Q: A lone tyrosine sits in a loop beside the hydrophobic patch of this site, on a PRD domain of the Escherichia coli bgl operon antiterminator.

The target is HIPLEVMATCDRIISLAQERLGKLQDSIYISLTDHCQFAIKRFQQNVLLPNPLLWDIQRLYPKEFQLGEEALTIIDKRLGVQLPKDEVGFIAMHLVSAQMSGNME

The starting minibinder is MKFTKEDLAAFIVILLPLFGKLEKYAFKGEFPSKKVLKEMINEALKEAKKVGLEKKVGVIAKVNAEGYKKVGKKLQ

Predicted starting complex, target first:
Amino acid sequence: HIPLEVMATCDRIISLAQERLGKLQDSIYISLTDHCQFAIKRFQQNVLLPNPLLWDIQRLYPKEFQLGEEALTIIDKRLGVQLPKDEVGFIAMHLVSAQMSGNME
Amino acid sequence: MKFTKEDLAAFIVILLPLFGKLEKYAFKGEFPSKKVLKEMINEALKEAKKVGLEKKVGVIAKVNAEGYKKVGKKLQ
């Protein structure tokens, strides 16, 4: 049970990501939407989940990291939720993963 | 932690499924049993061994499992 506005927000994020990164594996629609729903619940409960890869992703995948930062802005504007910076890393991880699976086709 | 770009991508591909499974438990206010957790981590380690990342994957998997355990307690 995922709210329509969360689904629409994630669709917008994925569209932006595909403009910059190229085609992403379709599984990202489910994985990112599920992740964002969880992240919003963590935000509402004031629970932090640290991302142990945040610095490494920023260094090695700057495009995906920047898209993650933009995703947080989109989420804030559309849903009124100010996710913490660790979530930039988690979103970027989904973007990186969705690019790797494309080579398996 | 120092990675090549390729090692980080492999690391992410290996860990993201594990994180997803742990988060589904935590979202329900739960945490897997010790047996189930060990099976989940061993699955990730099997893939990590193929690319020489088993130590790094093992460390991060255990740290993140503790994070998800705390999340599950808060969300119950």

How are its variants judged?

A: Every verdict on binding, like every structure, comes from prediction rather than measurement. Each variant is built on and compared with the best design so far, the reference.

Q: In binder helix 1, V13 touches target M100, and E23 meets target F38 and R42. In helix 3, Y68 touches target L49. What do V13L, E23D and Y68L do?

A: The variant ranks far worse. All three keep their partners, and L13 adds target S97, but binder F11, F19 and V71 lose hydrophobic contacts, suggesting a disturbed fit.

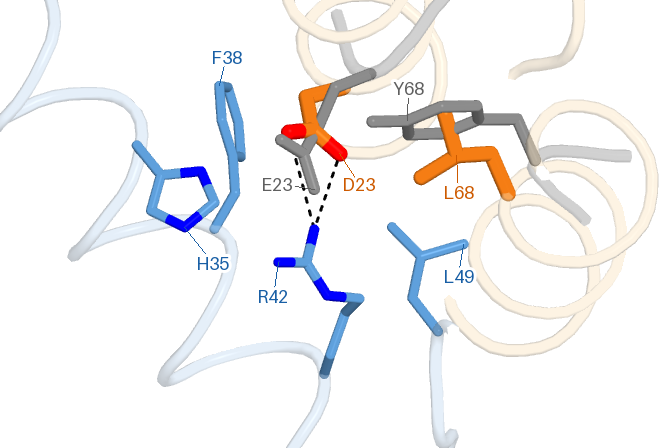
E23D and Y68L near target F38, R42 and L49, with old side chains gray, new ones orange and target residues blue. These views use one predicted model apiece and draw its polar contacts as dashes; the text counts only contacts that most of the models share.

Q: Binder V71 lies against target R42, V47 and L49, and K74 against V47. What about V71Q and K74W?

A: It is predicted to bind far more weakly. Both new residues touch only target V47. Polar glutamine may suit this greasy loop poorly, though the tryptophan could also matter.

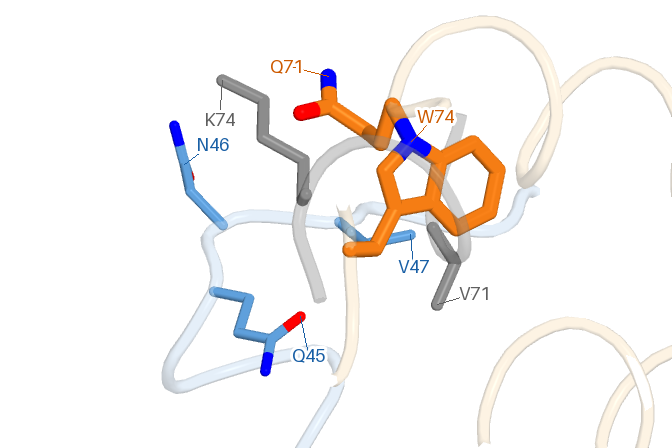
V71Q and K74W beside target Q45, N46 and V47.

Q: And M1Q, F3L and L15I? Binder M1 grazes target D56, F3 covers target L53 and D56, and L15 has no steady partner.

A: This comes out far behind in the prediction. Q1 lacks a partner, I15 brushes target M93, and L3 trades target L53 for L60. Losing the ring's coverage is a plausible cost.

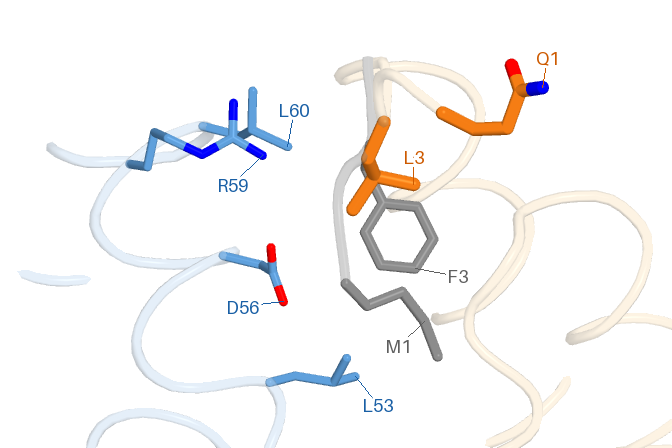
F3L and M1Q with target L53, D56 and L60.

Q: Binder A10 lacks a steady contact, F27 meets target Q37, F38 and K41, and Y68 meets target L49. How do A10D, F27A and Y68M fare?

A: They rank far worse. D10 grazes target M100 and M104, A27 loses the backbone hydrogen bond to target K41, and both M68 and V71 disengage. Helix 3 appears to lose support.

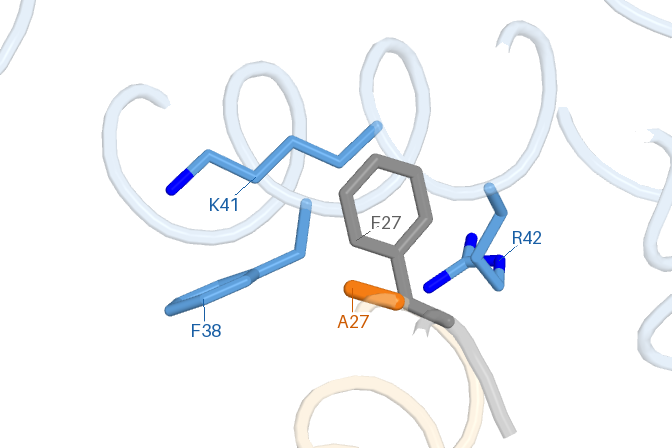
F27A near target F38, K41 and R42.

Q: What of E23V, G67W and Y68I? Binder E23 forms a salt bridge with target R42, while G67 skims target L49 and Y68 rests on it.

A: Predicted binding is much weaker. W67 spreads over target L49 to P52 and F90, but the salt bridge goes and I68 lacks steady contact. Those losses may outweigh the added surface.

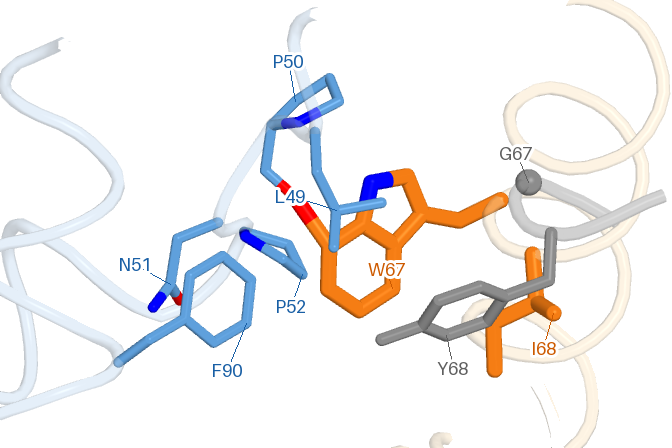
G67W and Y68I by target L49 to P52 and F90.

Q: Binder K2 and T4 brush target D56 and L60, respectively, and E23 meets target F38 and R42. What follows from K2D, T4W and E23F?

A: The variant falls far behind in the prediction. The binder cannot be placed reliably, so contacts offer no explanation.

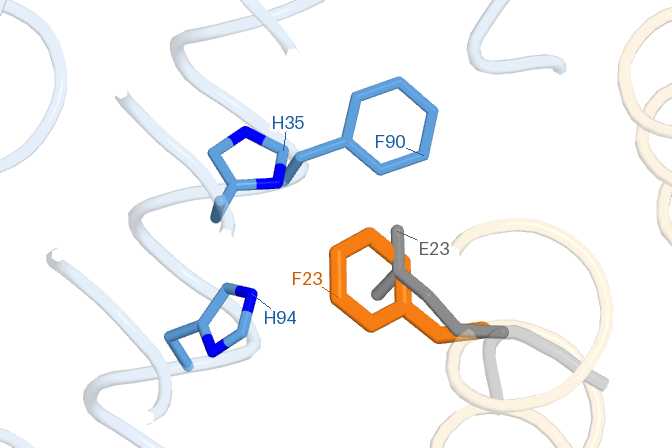
E23F with target H35, F90 and H94.

Q: And K5I, L16N and E23M? Binder K5 contacts target Y61, L16 sits on target M93 and H94, and E23 pairs with target R42.

A: It ranks far worse, again without a dependable placement. Making the hydrophobic L16 polar could be costly, but that is only chemical inference.

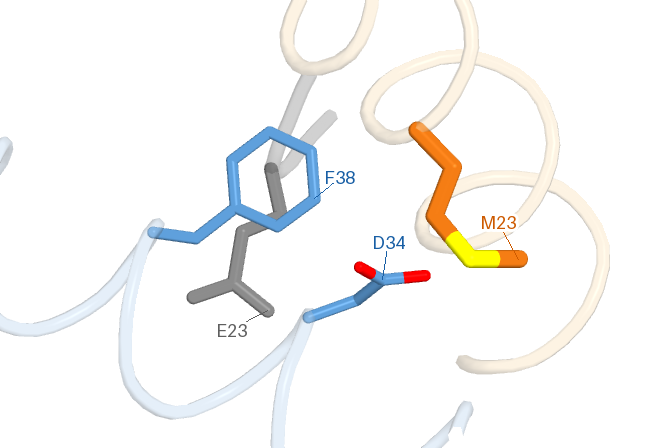
E23M with target D34 and F38.

Q: Binder F27 touches target Q37, F38 and K41, K62 has no steady partner, and G67 skims target L49. What about F27S, K62L and G67N?

A: This is predicted to bind more tightly and becomes the reference. S27 keeps target F38 and the backbone hydrogen bond to K41, L62 stays uninvolved, and N67 settles against target P50. The ring seems dispensable and the added contact may help, though no mutation is isolated.

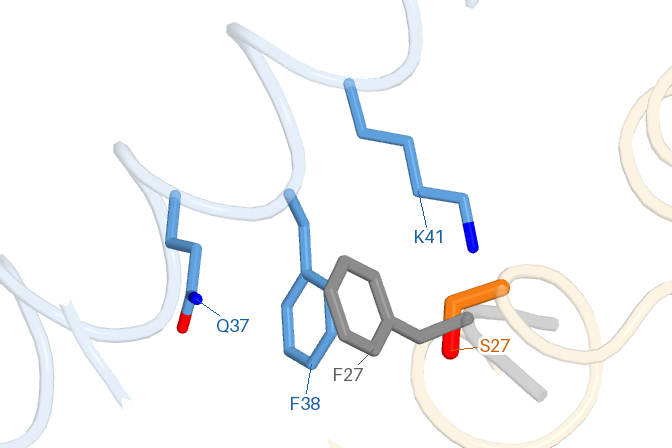
F27S beside target Q37, F38 and K41.

Q: Binder N67 now touches target P50, while E6 and P17 lack steady contacts. What do E6K, P17V and N67A change?

A: The ranking is about level, so the reference stays. A67 only grazes target L49 and P50, and binder E23 loses its salt bridge. New hydrophobic contacts from binder I12, L15 and F19 may compensate.

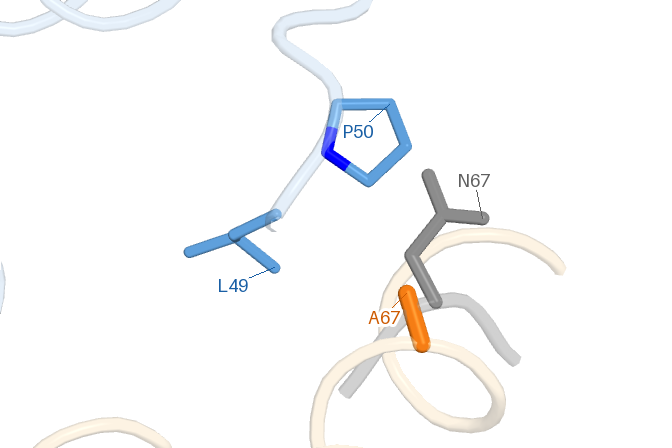
N67A near target L49 and P50.

Q: How about K5M and A9Q, where binder K5 meets target Y61 and A9 meets target M100?

A: The pair ranks worse. Both keep those partners, but binder V13 loses target M100 and V71 loses target R42. The longer glutamine might crowd its helical neighbor V13.

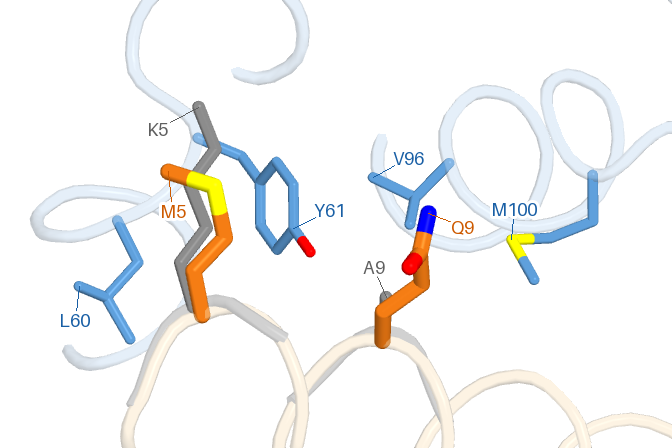
K5M and A9Q with target Y61 and M100.

Q: Binder K2 has no steady partner, N67 touches target P50, and V71 touches target R42, V47 and L49. And K2E, N67L and V71L?

A: That variant is predicted to bind more weakly. L67 scarcely reaches P50, and L71 loses L49. Binder E43 and E47 also approach target E105, so repulsion may compound a poorer fit.

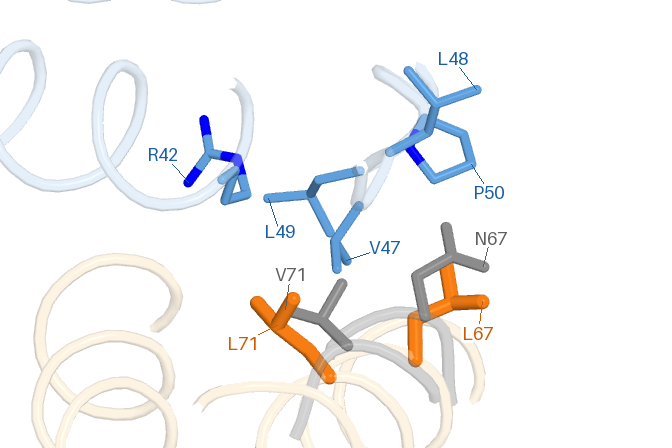
V71L and N67L by target R42, V47, L49 and P50.

Q: What happens with T4I and V13Y? Binder T4 brushes target L60, and V13 lies against target S97 and M100.

A: The prediction is essentially unchanged, and neither is kept. I4 still brushes L60, while Y13 retains M100 but not S97, suggesting room for a ring without obvious benefit.

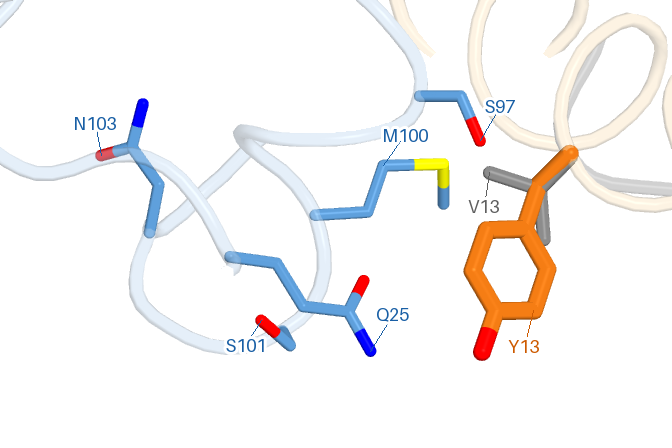
V13Y near target S97 and M100.

Q: Binder I60 contacts target P52, and N64 lightly touches target P50 and P52. How do I60V and N64Q compare?

A: They come out ahead in the prediction and enter the reference. Both contact P52, and Q64 hydrogen-bonds to the backbone of P50. Glutamine's extra methylene probably supplies the reach, although V60 may contribute.

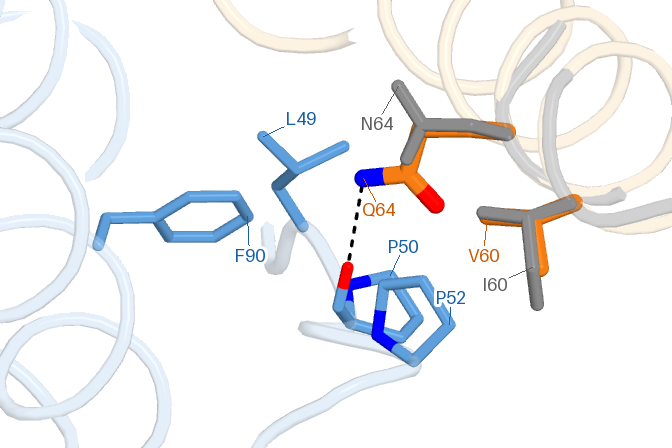
N64Q and I60V beside target P50 and P52.

Q: And D7E, A9G and F11T? Binder D7 lacks a steady contact, A9 touches target M100, and F11 touches target L53.

A: The variant ranks slightly better and becomes the reference. E7 stays uninvolved, T11 only skims L53, and binder V60 shifts from target P52 to L53. The G9 backbone hydrogen-bonds to target Y61, perhaps because removing the methyl allows a closer approach.

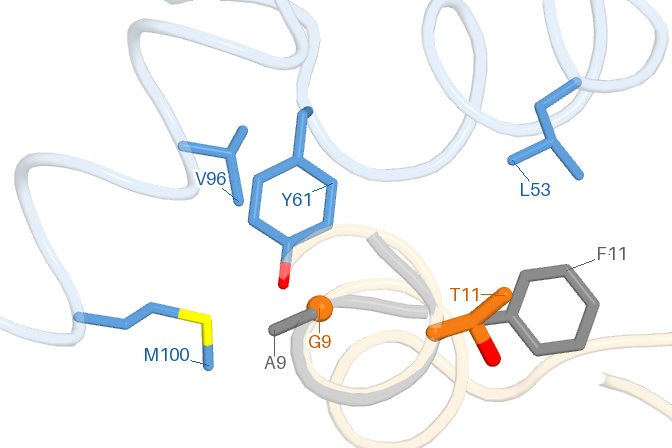
A9G and F11T with target L53, Y61 and M100.

Q: Which design is best overall?

A: That reference, which ranks far better than the start and has a confidently predicted interface. It carries D7E, A9G, F11T, F27S, I60V, K62L, N64Q and G67N.

Its sequence is MKFTKEELGATIVILLPLFGKLEKYASKGEFPSKKVLKEMINEALKEAKKVGLEKKVGVVALVQAENYKKVGKKLQ

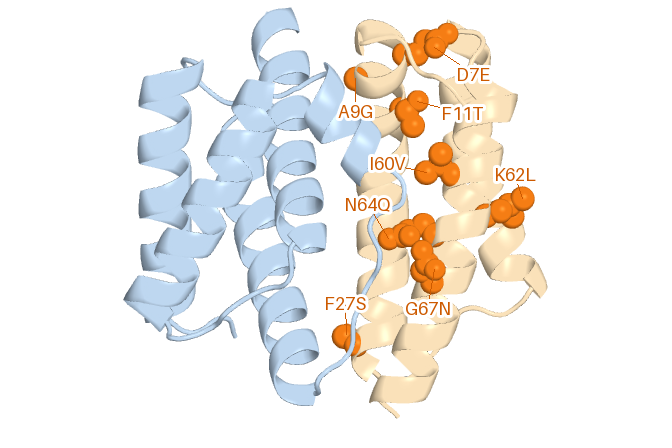
The whole final complex, with the target pale blue, the binder pale orange and side chains that differ from the start as orange spheres.

Q: What does this target want from a binder?

A: The predictions favor a hydrophobic stripe: binder F3 and L8 by target L53, and I12, L16 and F19 around target M93. Along the target loop from V47 to P52, they favor binder Y68 and compact V71 against L49, with amides at 64 and 67 reaching P50. Small residues suffice at binder 9 and 27, whose backbones hydrogen-bond to target Y61 and K41.

They disfavor variants that shrink binder F3, make L16 polar, enlarge position 9, or replace E23, Y68 or V71. Because these mutations come in groups, each individual preference remains an inference.